Fitting a nanobody to a mixed polar and nonpolar patch

A protein surface that mixes greasy side chains with charged and polar ones sets a binder two tasks. It has to shield the nonpolar groups from water, and it has to offer a partner to any polar group it buries along the way. The site considered here, on a bacterial DUF4279 domain-containing protein, posed that problem with a tyrosine and several isoleucines set among acids, amides and a histidine, spread over helices and loops.

The target sequence: MINMNSRKTLRSSDYEGCEECRVSLLIYLNEYIHPDEVSNILQLEPTKKNIIGTVVTNSLGRTRKITVAGWFLSSEKYVQSKDIRDHLDWLLRKILPSKNGLIQLQNIQGIQMRIECDWWAISTRGPTLWPEQMKIMADLNLECTFNISFYGSKD

The starting nanobody (VHH): QGQLVESGGGLVQPGGSLRLSCADAGSSFPILFIGWYRQAPGKERELVARILLGKYEYYADFVKGRFTISRDNAKSTLYLQMNSLKPEDTAMYYCAKVVILTDGSSKQYWGQGTRVTVSA

Predicted starting complex, target first:
Amino acid sequence: MINMNSRKTLRSSDYEGCEECRVSLLIYLNEYIHPDEVSNILQLEPTKKNIIGTVVTNSLGRTRKITVAGWFLSSEKYVQSKDIRDHLDWLLRKILPSKNGLIQLQNIQGIQMRIECDWWAISTRGPTLWPEQMKIMADLNLECTFNISFYGSKD
Amino acid sequence: QGQLVESGGGLVQPGGSLRLSCADAGSSFPILFIGWYRQAPGKERELVARILLGKYEYYADFVKGRFTISRDNAKSTLYLQMNSLKPEDTAMYYCAKVVILTDGSSKQYWGQGTRVTVSA
Repeated sequence: MINMNSRKTLRSSDYEGCEECRVSLLIYLNEYIHPDEVSNILQLEPTKKNIIGTVVTNSLGRTRKITVAGWFLSSEKYVQSKDIRDHLDWLLRKILPSKNGLIQLQNIQGIQMRIECDWWAISTRGPTLWPEQMKIMADLNLECTFNISFYGSKD
Repeated sequence: QGQLVESGGGLVQPGGSLRLSCADAGSSFPILFIGWYRQAPGKERELVARILLGKYEYYADFVKGRFTISRDNAKSTLYLQMNSLKPEDTAMYYCAKVVILTDGSSKQYWGQGTRVTVSA
């Protein structure tokens, strides 16, 4: 008897080919919606928000003014796994109860919303997602973008 | 489209209450949000409270539970109940709405304002 789970890549905290990864929900707002209103609608707090007109400085000392408001929820400080599926499970569990709010926000002109998987690769092997995770993202009407950076060969 | 007309401002002592009304003369466009803003002398206009998508209430931090926004949809009238008023609440209060136009863009409309003065 074939167990359906026997055909899935198993979870591993030391996933091959990954130096570091994280998953984020990114919501870019129009000129009328404040990030705190997103928190109210979703009943969630972001890990980062961008407020129009704020001056920010990068690690190189360069400054820029925020021109697009944003609401971002990242796994970075909450999940210490090299398996992106652990990061995605964390995010999806947090946002799934907010489905109605997510859909309402998506219907507002000028709001863009996606899941972004950040992956720092040390080989050509990439991330794996499970069918159940992809189904949840589809039910939430969320596209998923993979932002892959090559960390470089060790040594 | 219809003009927003505020009323209910006036002179009140600290600790007092006022109820502001905003009559929305009607619009054929869906309302994205409708709410109250204020502008004190020498300061920039700031959000006080608003209702987004006819459902989600938002209050600025300085409100601290003292003000309540509500809307009577049958009368197309927005209210702001202001309790425990302080001198720093002295400002011109404006009603504003943003509607969604047929081309999908948004447009903001403002009322003329009603003055609130809180002093002994």

Each variant was compared with its parent, the best design up to that point. All structures and outcomes described here were computed, and none was measured. Residues are numbered sequentially along each chain, without an antibody numbering scheme, and every substitution is in the binder.

The first variant carried S106→L in CDR3. The starting design had no reliably modelled complex, so the serine had no contacts to assign. Predicted binding was stronger with leucine, and this variant became the parent. L106 lay against the target's loop residue Y32, where a nonpolar side chain probably covered the aromatic ring as a small, polar serine could not.

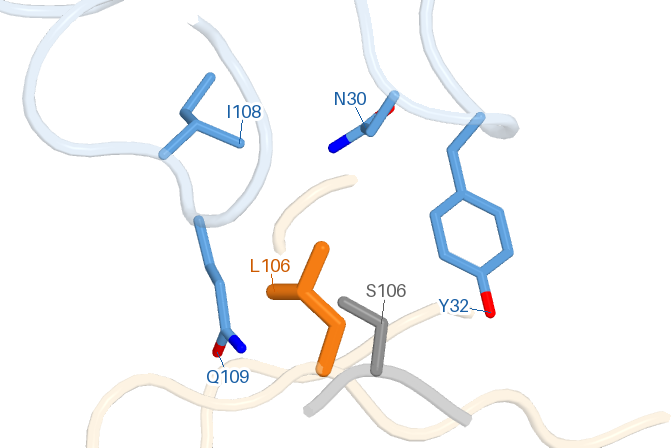
S106→L near target N30, Y32, I108 and Q109, with the old side chain in gray, the new one in orange and target residues in blue. Dashes in these pictures mark polar contacts in a single prediction; the text counts only contacts that most of the models share.

In CDR2, R50→A replaced an arginine that formed a salt bridge with target E37 and a hydrogen bond to the backbone of target Y32. Predicted affinity was far lower, and the binder could no longer be placed with confidence. Alanine can make neither interaction, which suggested that these polar links helped fix the binder's position.

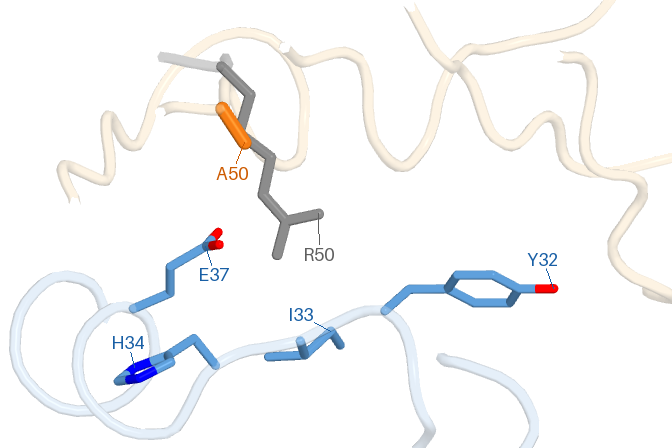
R50→A with target Y32, I33, H34 and E37.

The pair E57→I + Y58→L changed neighbors in CDR2. The glutamate had only grazed target N40, while the tyrosine rested on target E37. This variant outperformed the parent in silico, and both substitutions were carried forward. I57 remained at the fringe of N40, and L58 met target H34 as well as E37. Leucine may have fitted better, or losing a negative charge near the target's acidic D36 and E37 may have helped, but neither substitution was tried alone.

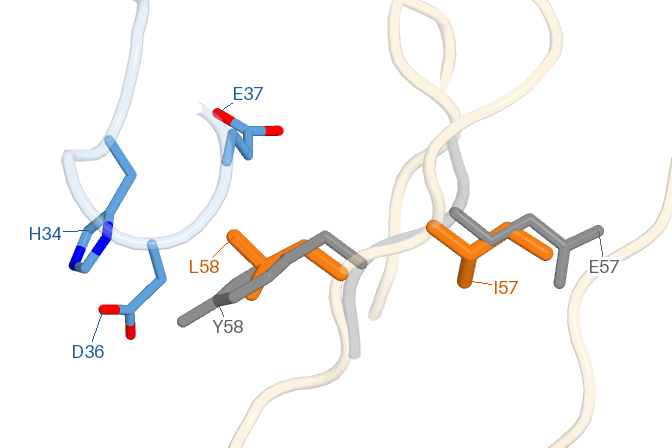
E57→I + Y58→L with target H34, D36 and E37.

L53→N put a small amide in place of the CDR2 leucine that leaned on target Q104, a helix residue. Predicted binding was weaker. The asparagine hardly reached Q104, and binder Y56 lost its contact with target N40. Although glutamine has a polar tip, its stem is hydrocarbon, and leucine was probably the better partner for that surface.

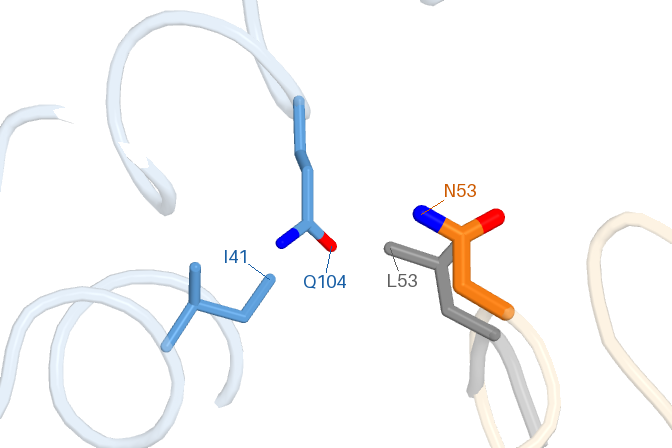
L53→N with target I41 and Q104.

In CDR3, S105→E altered a residue whose backbone was hydrogen-bonded to target Q109. Predicted affinity was essentially unchanged, and the parent kept its serine. Glutamate made the same bond, as might be expected of an interaction that runs through the main chain.

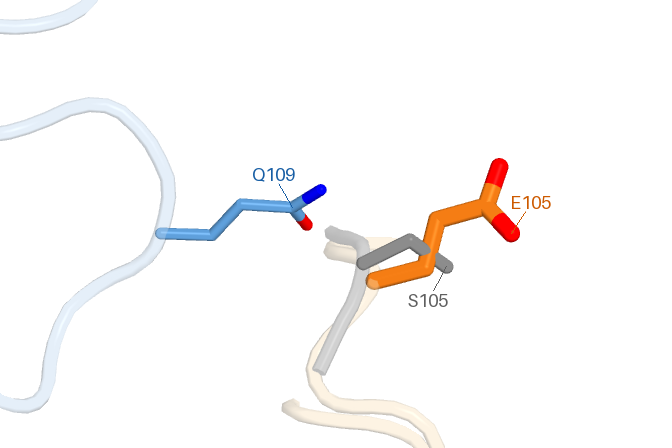
S105→E with target Q109.

V98→I added one carbon to a CDR3 valine that sat against target Y32. The substitution was predicted to destabilize the complex. Isoleucine still touched Y32, but its surroundings shifted: binder F33 gained contacts with target I33 and E37, while binder L52 lost target I33. The extra bulk may have pushed neighboring side chains into a poorer arrangement.

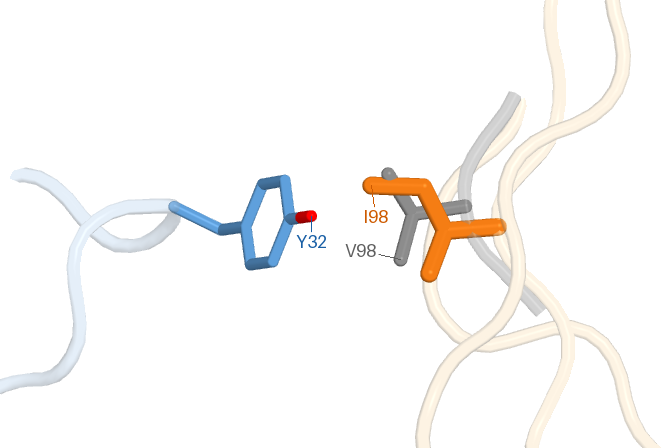
V98→I with target Y32.

Next came L52→M + S105→R. The CDR2 leucine had lain across target I33 and E37, and the serine made its backbone bond to target Q109. The pair was inferior by the score. M52 kept both contacts and extended to target I41, and R105 preserved the bond, so no lost contact explained the result. Methionine's flexibility or the added positive charge could have been responsible.

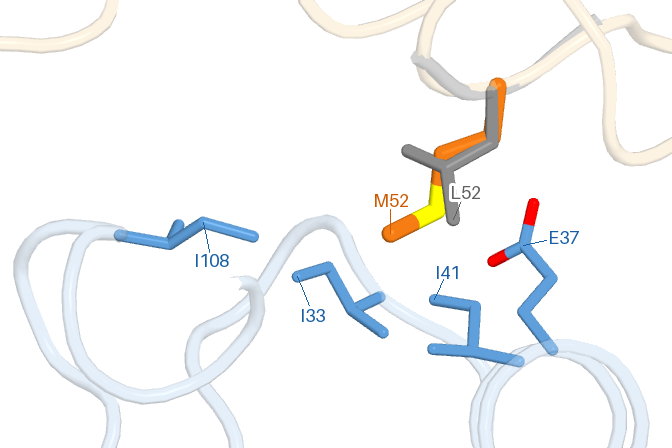
L52→M with target I33, E37, I41 and I108.

Q108→M exchanged a CDR3 glutamine in contact with target Y32 for a nonpolar residue of similar length. Predicted affinity was higher, making this variant the new parent. Methionine met the same tyrosine, so the gain probably lay in the chemistry of the contact. A thioether sits well against an aromatic ring and costs less to remove from water than an amide.

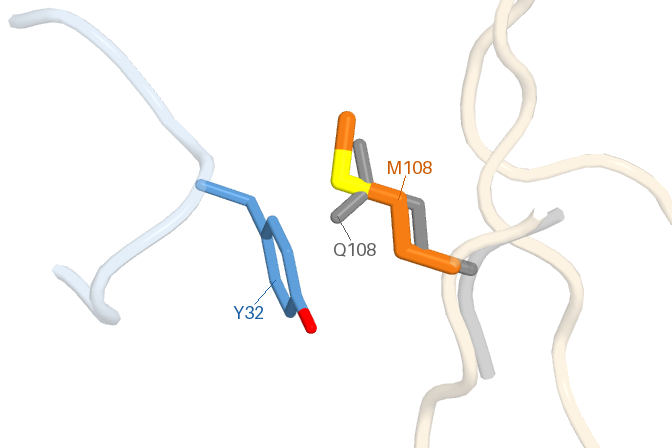
Q108→M with target Y32.

In CDR1, L32→I swapped the leucine touching target I108 for its isomer. The variant underperformed in silico by a wide margin. Isoleucine still met target I108, and binder L53 gained a contact there too, leaving the size of the drop unexplained. One possibility is that branching next to the backbone disturbed the shape of CDR1.

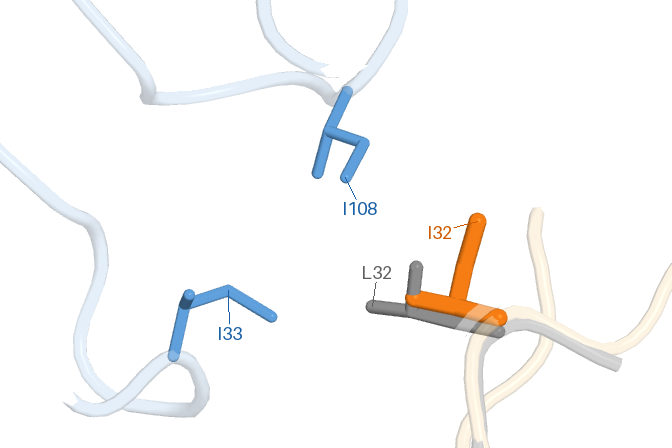
L32→I with target I33 and I108.

M108→L replaced the binder methionine that lay against target Y32. Predicted binding stayed about the same, and methionine was retained. The shorter leucine only brushed the tyrosine, which suggested that close contact was not all that mattered at this position.

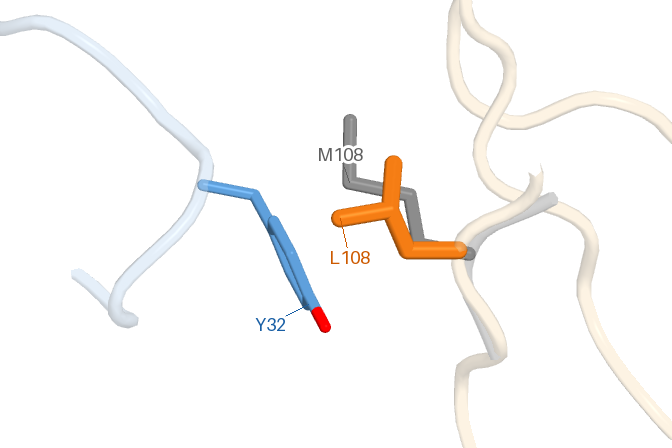
M108→L with target Y32.

R50→L put a sizable nonpolar residue in place of the arginine that bonded to target E37 and the target Y32 backbone. Predicted binding was much weaker, and no dependable bound arrangement emerged. Leucine offers more bulk than alanine but likewise has no charge or side-chain hydrogen bond donor, so the arginine's polar tip was probably what counted.

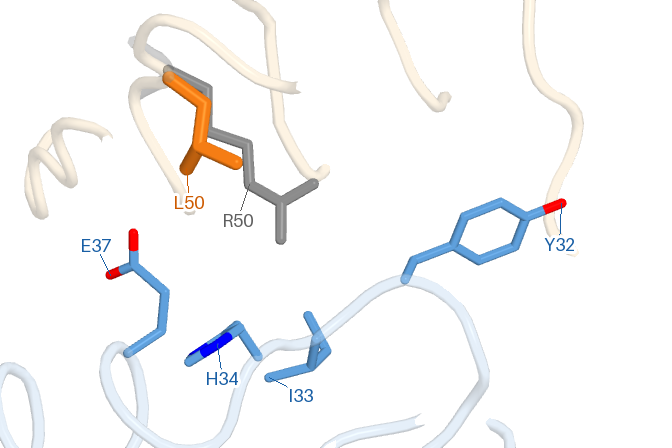
R50→L with target Y32, I33, H34 and E37.

Y56→V shortened a CDR2 residue that had covered N40 and I41 on a target helix. The substitution was predicted to destabilize the complex severely, and the binder's placement became uncertain. Valine was probably too small to span the surface that the tyrosine ring had reached.

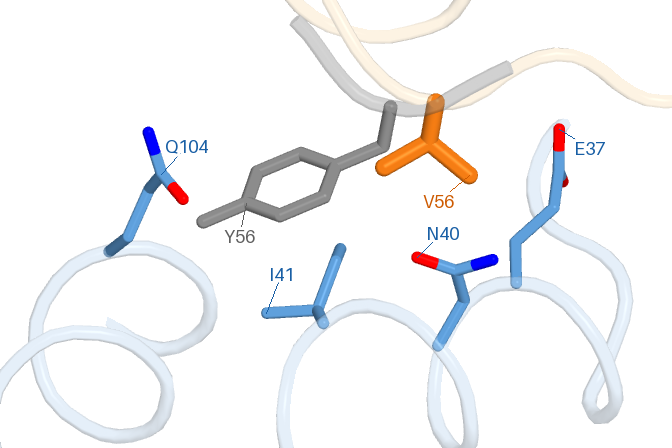
Y56→V with target E37, N40, I41 and Q104.

R50→A was then made in the current parent, where the arginine still paired with target E37 and the backbone of target Y32. Once again predicted affinity was far lower, with no trustworthy model of the complex. The substitutions gathered since the earlier attempt apparently could not stand in for these polar links.

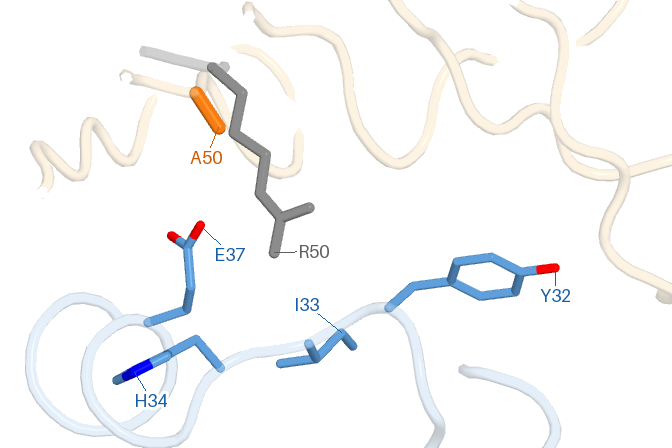
R50→A with target Y32, I33, H34 and E37.

L58→K + L106→D introduced charges at two leucines, the first touching target H34 and E37 and the second target Y32. This variant was far inferior by the score, and its contacts could not be assigned reliably. Lysine might have paired with E37, but any such benefit was outweighed. Burying aspartate against an aromatic ring was a plausible cost, though the two effects could not be separated.

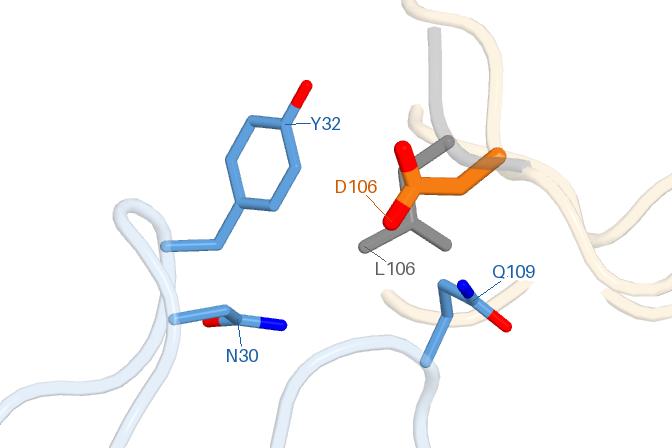
L106→D with target N30, Y32 and Q109.

M108→V placed a smaller nonpolar residue where the binder methionine rested on target Y32. The variant badly underperformed the parent in silico. Valine still touched the tyrosine, so the contacts did not account for the loss. Since leucine had been tolerated, valine's shortness or its branching next to the backbone may have been the trouble.

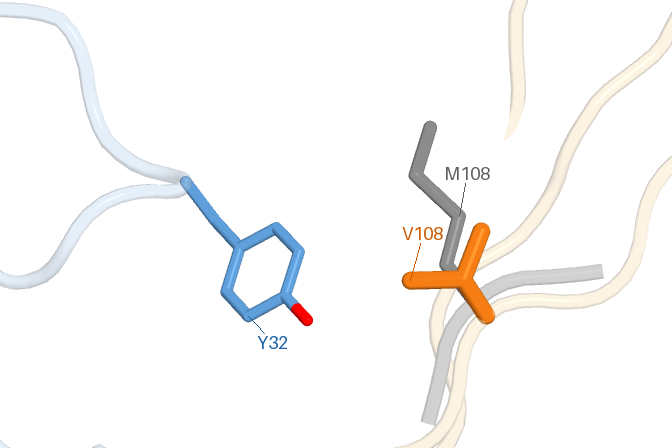
M108→V with target Y32.

The pair L52→I + L106→N changed the leucine on target I33 and E37 along with the leucine on target Y32. Predicted binding was far weaker, and the binder had no well-defined position. The result fitted a preference for a nonpolar residue at binder position 106, but the altered branching at position 52 could also have contributed.

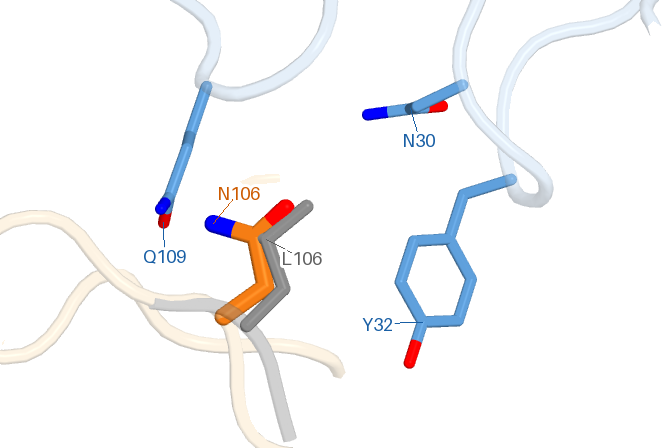
L106→N with target N30, Y32 and Q109.

In CDR1, F33→S traded a phenylalanine that lay against target Y32 for a small polar residue. Predicted binding was far stronger, and this variant became the parent. The serine made no consistent contact with the target, so the benefit was presumably indirect. Removing the ring may have relieved crowding around target Y32, which binder V98, L106 and M108 also touched.

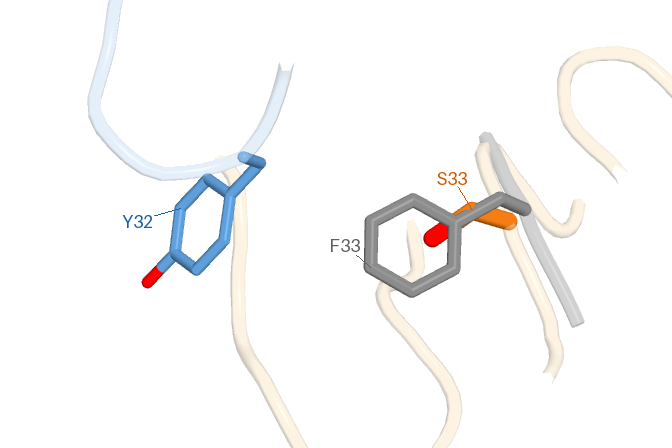
F33→S with target Y32.

Y56→I replaced the CDR2 tyrosine on target N40 and I41 with a branched aliphatic residue. Predicted affinity was lower. Isoleucine kept both contacts and added target E37, but binder L52 lost touch with target I33. Together with the valine result, this suggested that a broad, flat ring suited the helix surface better than a compact, branched side chain.

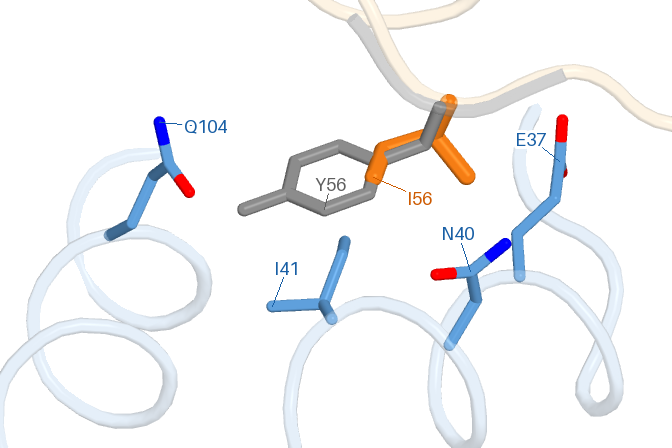
Y56→I with target E37, N40, I41 and Q104.

The best design of the series carried F33→S + E57→I + Y58→L + S106→L + Q108→M. It was far superior to the start by the score, and its interface was modelled with confidence.

Its sequence: QGQLVESGGGLVQPGGSLRLSCADAGSSFPILSIGWYRQAPGKERELVARILLGKYILYADFVKGRFTISRDNAKSTLYLQMNSLKPEDTAMYYCAKVVILTDGSLKMYWGQGTRVTVSA

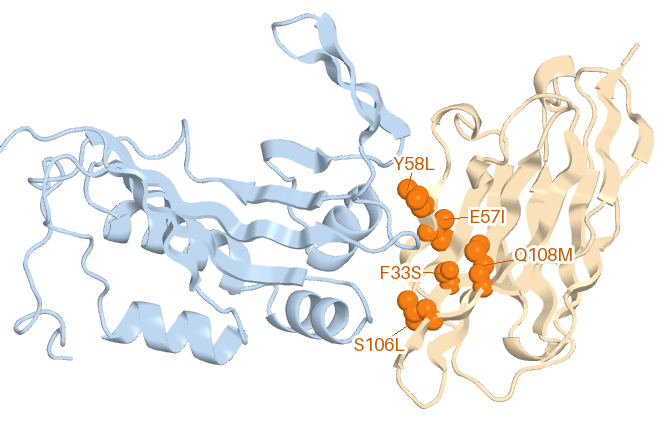
The whole final complex, with the target in pale blue, the binder in pale orange and the side chains that differ from the start as orange spheres.

For this target, the predictions favored a polar anchor surrounded by well-fitted nonpolar side chains. The anchor was binder R50, bonded to target E37 and the backbone of target Y32, and neither alanine nor leucine could replace it. Around the side chain of target Y32, they favored valine at binder position 98, leucine at 106 and methionine or leucine at 108, with a small serine instead of phenylalanine at 33. The remaining nonpolar contacts came from binder L32 on target I108, L52 on target I33 and E37, L53 on target Q104, Y56 on target N40 and I41, and L58 on target H34 and E37. Binder position 105 reached target Q109 through its backbone and accepted glutamate as well as serine.

The predictions argued against asparagine at binder position 53 and, on the evidence of paired substitutions, against the polar or charged residues tried at 58 and 106. They also disfavored several nonpolar replacements: isoleucine at binder positions 32, 56 and 98, and valine at 56 and 108. At this site, side-chain shape appeared to matter as well as hydrophobicity.